# Mutating a nanobody against a mycothiol-dependent maleylpyruvate isomerase domain protein

The target is a mycothiol-dependent maleylpyruvate isomerase metal-binding domain-containing protein from Actinomycetota.

Target sequence: MTTAAAEHRTVAGGFTDRVLGVAPDGWDAPAPVAGWVARDVVRHLVEWFPGFLKAGSGIDLPHGPSADEDPVAAWTVHSDAVQALLDDPATASRTLTNRHLGELPLDLAIDRFYTSDVFMHTWDLARATGQDEKLDPVRCAALLEGMLPMDEVLRASGQYGPRVEVADDADVQTRLLAFIGRTP

Starting nanobody, numbered sequentially along the chain: DVQLVESGGGLVQPGGSLRLSCAYSGSGFILIFVDWYRQAPGKERELVAGILVNFALSADSTNYADSVKGRFTISRDSAKNTVYLQMNSLKPEDTAVYYCNAFVFGYRGFGSYWGQGTQVTVSS

Structure prediction before any mutation:
């Protein structure tokens, strides 16, 4: 098992815990992403990644039911497939090839673009559904450090408002959430 | 949400030209790159051209499949939220449904989005 596979198992496991913890009528609760309810967090994570993976690696992921119909099954089928891919020893020799991003080891590409997305969205689901909002502070720090070079680009795009203000002594999770446009 | 809408397809004679548009809309994201793909009947979807957005104010980076180099040009007009594919010297082999794909980052995290496609038919 690669470091990326172990990291994804932990991060996706945390998201899965929140998926399984949603109360029966909790899937329509508003999420911190404008216009989203809780099930839209799952829909986003299961819908964008398969096409990205197919385009860059030729790998077809299995499709679960629609997140609109059954968000738990949608996540479970998808998450199990991604983890199985990462756990497959053959993945160590596979690449994701994108003319803009270059040729990346497949496990690194998943870690960089997908595992990070799952991690950030764990907070969104937790907040929407009244569950434990605590994220791993070590991963928060690492992700925030990796994203800081994008800060000026994000602000200059005209697509973001001003930075969400945080206290100078705010913990790293609060700083990460503010950086990605959330109000902790 | 991020939405992509292709337009500009149609029927054209060999040697003719078309300009495809990929209009993107939504808020709370930045565009990382846009690719044009095409898919002929019974064939796998193939990359045609791509544009990497350069946020440091220098020119965007572009790339092309060998089969279209010198005939097709990808460009971006950020004021119109549109990526274009100018297709010149069209051949019957260019007949396909053309799709745009955008990779983005924003409030919704990373995402990869596809338009519905626009048909290009090159026939005499």

All structures and outcomes here are computed predictions, untested by experiment.

## F110N

Q: Should I expect F110N to boost binding?

A: No, expect a steep decline. In the starting binder, CDR3's Phe110 packs against target Trp48 and Phe113, with backbone hydrogen bonds to target His44, Trp48 and Asp117. With asparagine, the binder has no reliable placement. A small polar side chain probably cannot replace the ring in this aromatic patch.

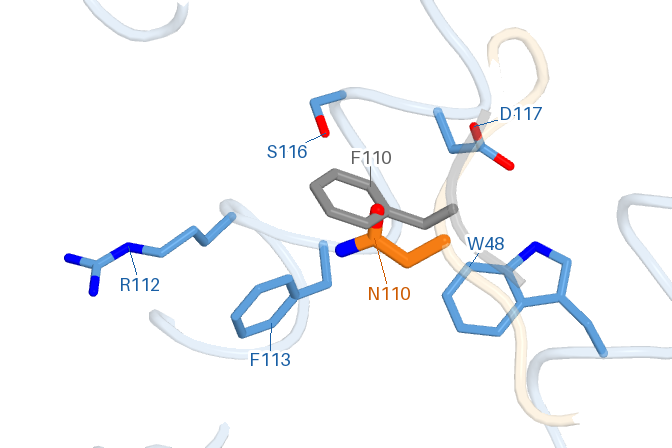
F110N overlaid on the earlier pose near target Trp48, Phe113 and Asp117, with the old side chain gray, the new one orange and target residues blue. In every panel, a dashed line is a polar contact in that particular model; the description keeps to bonds found in a majority of the models.

## F33H/Y107L

Q: For binding to the target, is F33H/Y107L an upgrade or a downgrade?

A: A predicted downgrade. In CDR1, His33 hydrogen-bonds to target Asn98 and still touches His100, but loses the phenylalanine's contact with Leu101. In CDR3, Leu107 gives up the tyrosine's packing on target Ile180 and backbone bond to Tyr160, while binder Phe105 loses target Met150. Reduced hydrophobic contact may be the cost, though neither mutation is tested alone.

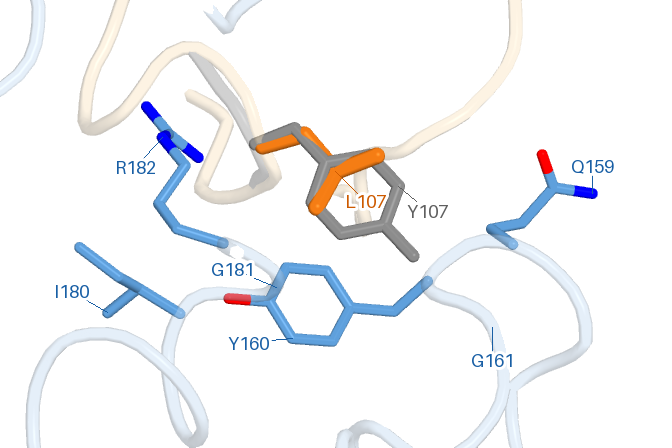
Y107L beside target Tyr160, Ile180, Gly181 and Arg182.

## I30V/F103L

Q: Does I30V/F103L make the binder–target association less stable?

A: Yes, the modelled association becomes less stable. CDR1's Val30 touches target Leu154, just as isoleucine does. The visible loss is in CDR3: Phe103 reaches target Trp48, Phe52 and Phe113, whereas leucine reaches only Phe52. That suggests the ring matters, but this pair cannot settle it.

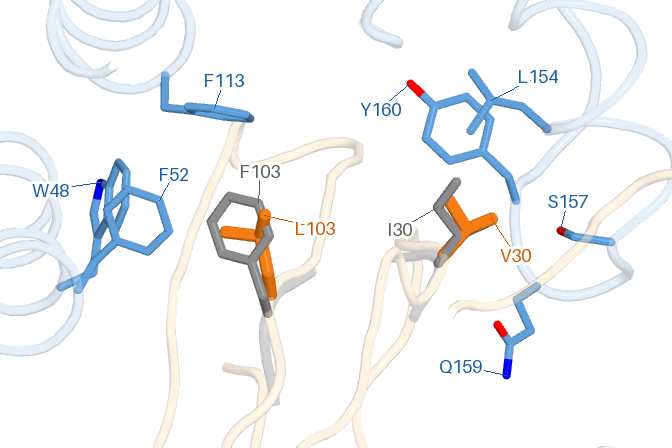
I30V/F103L with target Leu154, Trp48, Phe52 and Phe113.

## L52F

Q: What does L52F do to the binder's affinity for the target?

A: It raises the predicted affinity. This CDR2 position packs against target His100 before and after. The partner is unchanged, but a flat phenyl ring may fit against histidine better than branched leucine does. L52F joins the running best.

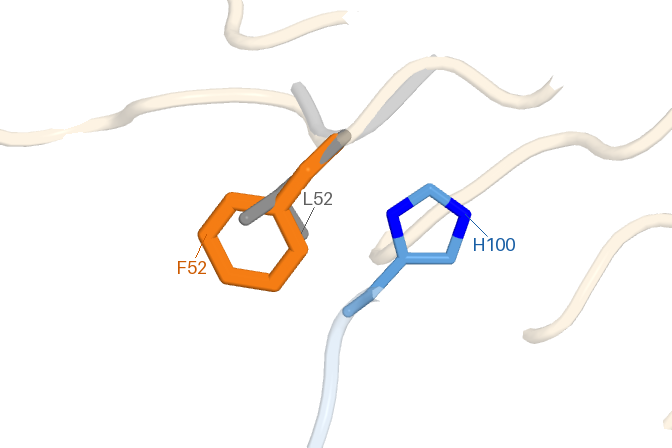
L52F next to target His100.

## F29L/F110L

Q: Is F29L/F110L likely to gain or lose affinity?

A: It is likely to lose a great deal. The mutant has no dependable pose. Binder Phe29, in CDR1, only grazes target Gln159 and Tyr160, so suspicion falls on the loss of the well-packed Phe110, although both change together.

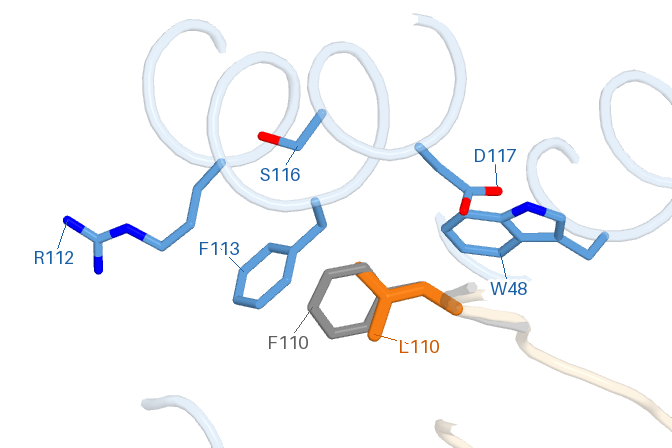
F110L among target Trp48, Phe113 and Asp117.

## F52L/Y107A

Q: Should I expect F52L/Y107A to strengthen binding?

A: No, expect it to weaken sharply. Binder position 52 returns to the less favored leucine, still against target His100. Ala107 keeps the backbone bond to target Arg182 but loses the one to Tyr160 and the packing on Gly181. Undoing the earlier gain probably contributes, and alanine may be too small to help.

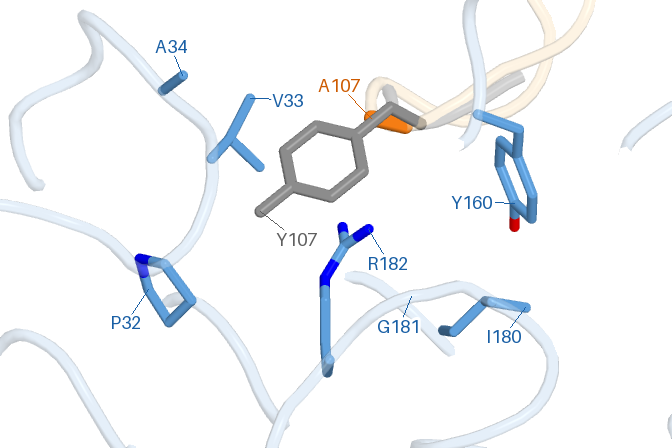
Y107A near target Tyr160, Gly181 and Arg182.

## G109F

Q: Is G109F an upgrade or a downgrade for binding?

A: Neither; the prediction is a sideways move. CDR3's Gly109 only brushes target Asp117 and His121, while phenylalanine packs against Ser116, Asp117, Met120 and Met147. Binder Arg108 gains contact with target Val33, and binder Phe105 gains a backbone bond to Tyr160 but loses Met150. There is room for a ring, yet the added contact brings no clear benefit, and glycine stays.

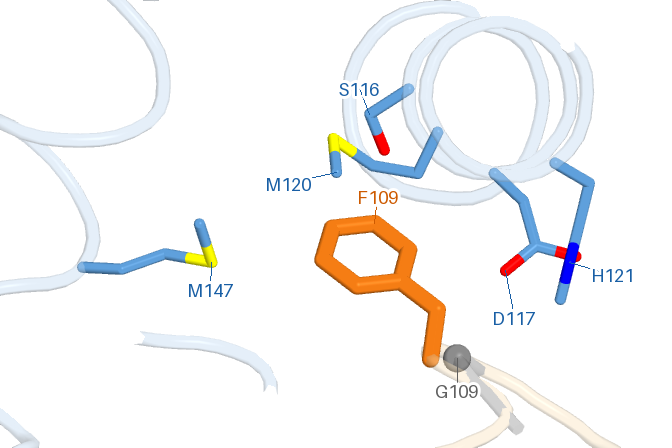
G109F with target Ser116, Asp117, Met120 and Met147.

## Y107V/S112Y

Q: Does Y107V/S112Y destabilize the complex?

A: No, the complex is predicted to become more stable. Binder Val107 packs against target Tyr160 and keeps the backbone bond to Arg182, giving up the Tyr160 bond and the Gly181 contact. Also in CDR3, Ser112 touches target Trp48 and Phe52, whereas tyrosine lies across Gly51, Phe52 and Ala55. Small glycine and alanine plausibly leave a shelf on that helix for a ring. Both mutations enter the running best and share the credit.

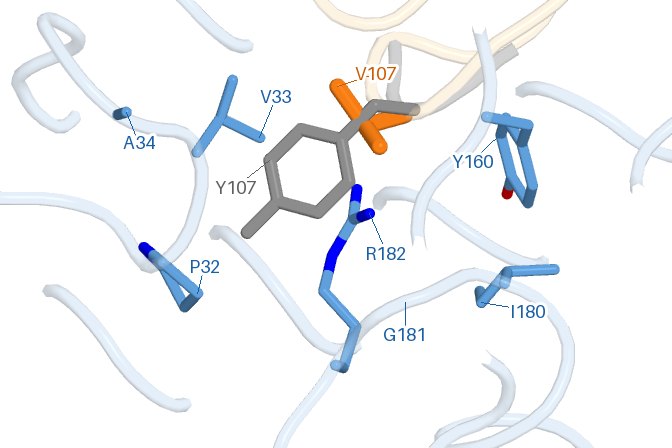
Y107V beside target Tyr160, Gly181 and Arg182.

## V34Y/D35Q

Q: What does V34Y/D35Q do to affinity?

A: It lowers the predicted affinity substantially. Binder position 34 hardly meets target His100 with either side chain. Its CDR1 neighbor Asp35 hydrogen-bonds to that histidine, while glutamine merely rests against it. The lost bond could be responsible, as could crowding within the nanobody from the bulky tyrosine.

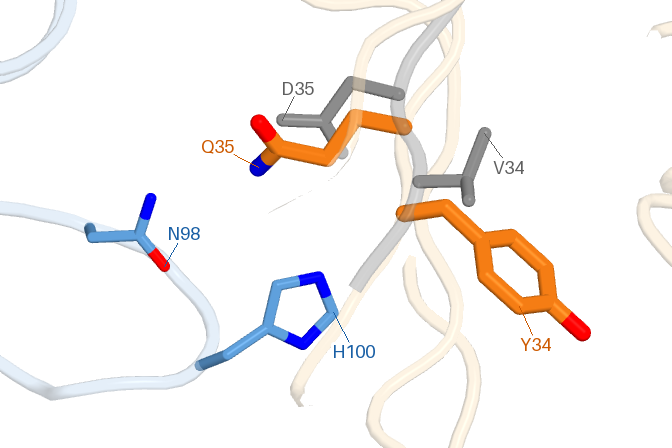
V34Y/D35Q near target Asn98 and His100.

## F110L

Q: Is F110L by itself likely to gain or lose affinity?

A: It is likely to lose heavily. No convincing pose emerges, even with binder Phe29 intact. Leucine is hydrophobic yet fares as poorly as asparagine, suggesting that target Trp48 and Phe113 call for a broad aromatic face.

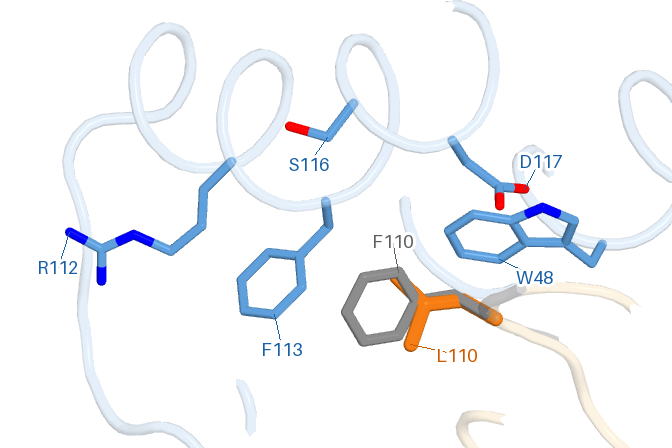
F110L with target Trp48, Phe113 and Asp117.

## Y112V

Q: Should I expect Y112V to improve binding?

A: No, expect a large decline. Without Tyr112 across target Gly51, Phe52 and Ala55, the binder's placement becomes uncertain. Valine is probably too short to cover that surface. The starting design docks with serine here, so the ring's importance may depend on the other mutations now present.

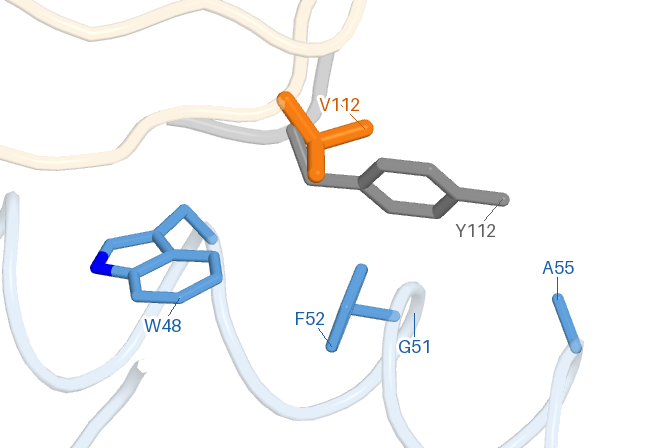
Y112V facing target Gly51, Phe52 and Ala55.

## F105M/V107I

Q: Does F105M/V107I upgrade or downgrade binding?

A: It is a major predicted downgrade. Binder Phe105 packs against target Met147 and Leu154, but methionine finds no consistent partner. Ile107 keeps the Arg182 backbone bond and loses the packing on target Tyr160. Binder Phe103, Phe110 and Tyr112 also shed contacts, suggesting a wider CDR3 disturbance that a new salt bridge from binder Asp35 to target Arg99 does not offset.

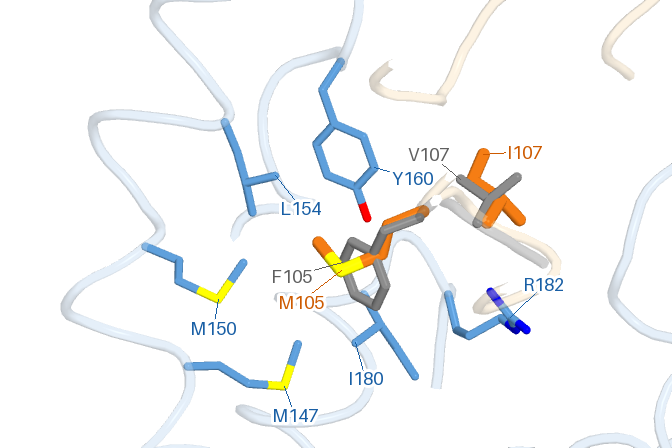
F105M/V107I with target Met147, Leu154, Tyr160 and Arg182.

## D35S/Y112R

Q: Does D35S/Y112R make the association less stable?

A: Yes, far less stable in the prediction, with no trustworthy pose. The binder gives up both the aspartate that bonds to target His100 and the ring covering Gly51, Phe52 and Ala55. Charged, flexible arginine seems a poor match for that nonpolar surface, but either mutation could be responsible.

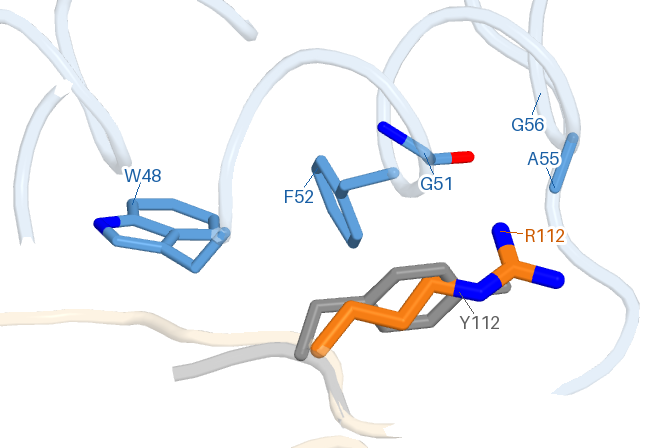
Y112R overlaid on the earlier pose near target Gly51, Phe52 and Ala55.

## Y113R

Q: How does Y113R affect affinity?

A: Predicted affinity drops sharply. CDR3's Tyr113 only skims target His44, and arginine makes no lasting contact. Binder Phe29 and Phe52 pick up target Gln159 and Leu101 respectively, but binder Tyr112 slips off Gly51 and Ala55. Tyr113 may therefore act indirectly, holding the loop and its neighbor in position.

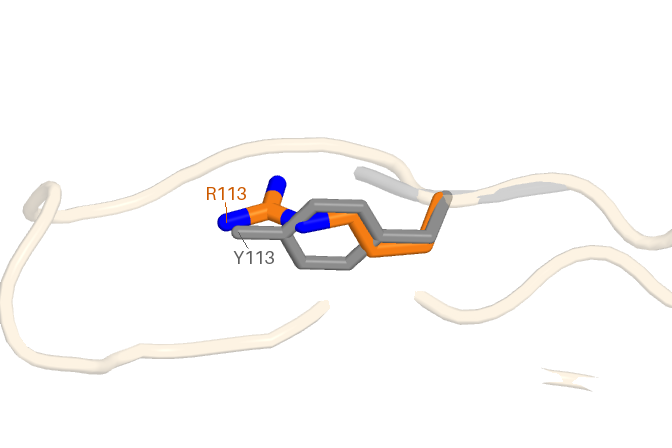
Y113R with the old binder overlaid on the new pose and no target residue close enough to draw.

## G109D

Q: Is G109D likely to gain or lose affinity?

A: A large loss is likely, and the binder no longer docks convincingly. Phenylalanine is tolerated at position 109, so size alone is an unlikely cause. Aspartate would put a negative charge near target Asp117, which probably repels it.

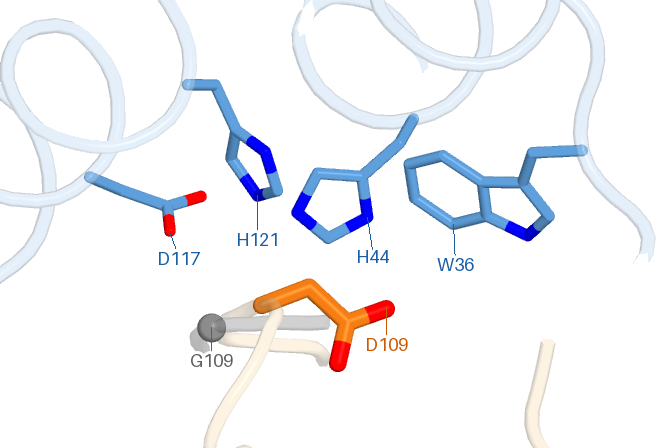
G109D near target Asp117 and His121.

## V107S/Y112S

Q: Should I expect V107S/Y112S to boost binding?

A: No, expect a marked decline. Binder Ser107 retains the backbone bond to target Arg182 but stops packing on Tyr160. Ser112 touches only target Phe52, leaving Gly51 and Ala55. Both sites probably need more nonpolar surface than serine offers, though their shares of the loss are unknown.

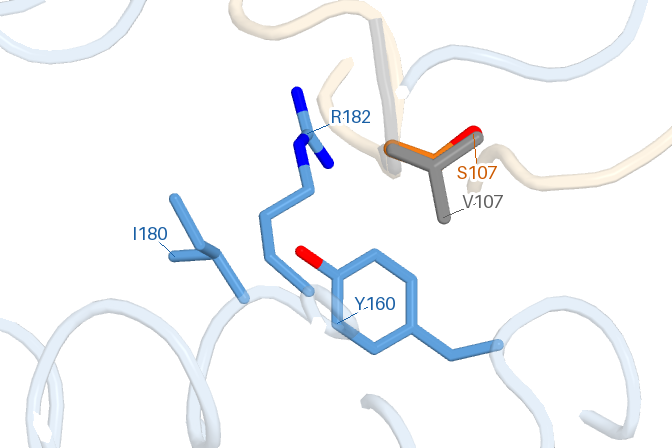
V107S beside target Tyr160, Ile180 and Arg182.

## I30V

Q: For binding, is I30V alone an upgrade or a downgrade?

A: A predicted upgrade. Both side chains pack against target Leu154, so the contacts do not explain the gain. The result points further toward F103L as the liability in the earlier pair, although the rest of the binder has since changed. Val30 is carried forward.

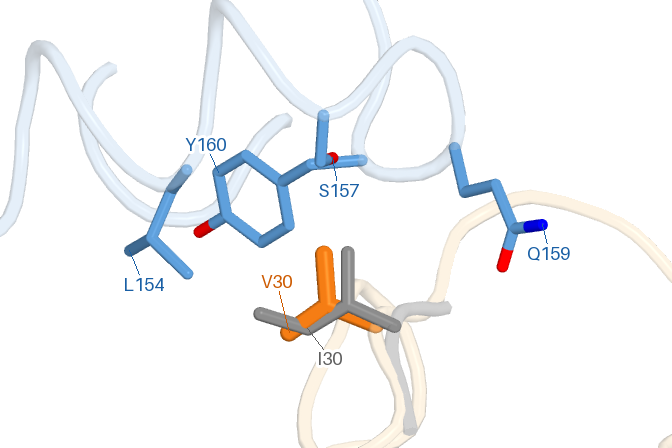
I30V with target Leu154 and Ser157.

## F55Y/F110W

Q: Does F55Y/F110W make the complex less stable?

A: No, its computed stability improves. CDR2's Tyr55 keeps the phenylalanine's contacts with target Val153 and Ser157. Binder Trp110 preserves the backbone bonds and the packing on target Trp48 and Phe113, and now also packs against Asp117. The larger ring may fill the site better, but neither mutation is isolated. Binder Asn63 and Asn81 lose hydrogen bonds to target Arg99 and Gln159 respectively, yet the pair improves on the running best and is kept.

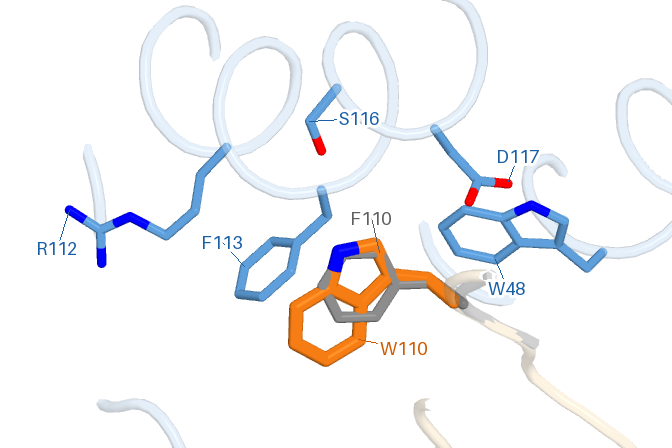
F110W among target Trp48, Phe113 and Asp117.

## What this target wants from a binder

The best design overall carries I30V/L52F/F55Y/Y107V/F110W/S112Y. Its predicted binding is far better than the starting nanobody's, and its interface is modelled with confidence.

Final sequence: DVQLVESGGGLVQPGGSLRLSCAYSGSGFVLIFVDWYRQAPGKERELVAGIFVNYALSADSTNYADSVKGRFTISRDSAKNTVYLQMNSLKPEDTAVYYCNAFVFGVRGWGYYWGQGTQVTVSS

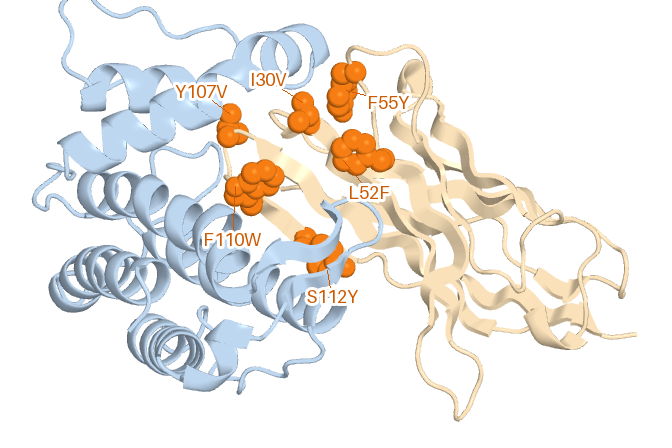
The final complex, with the target pale blue, the binder pale orange and side chains that differ from the start as orange spheres.

The predictions favor an aromatic CDR3. Binder position 110 needs phenylalanine or tryptophan against target Trp48 and Phe113, and position 112 does best with tyrosine across Gly51, Phe52 and Ala55. Paired mutants also support keeping Phe103 against target Phe52 and Phe113, and Phe105 against Met147 and Leu154. Valine suffices at 107, packing on target Tyr160 while its backbone bonds to Arg182.

Outside CDR3, the favored binder surrounds target His100 with Phe33, Phe52 and a hydrogen-bonding Asp35. Its Val30 and Tyr55 cover the helix bearing target Val153, Leu154 and Ser157.

The predictions argue against leucine or asparagine at binder position 110, trading Tyr112 for a non-aromatic residue, and a negative charge at 109. They also favor keeping binder Tyr113, which appears to matter despite scarcely touching the target.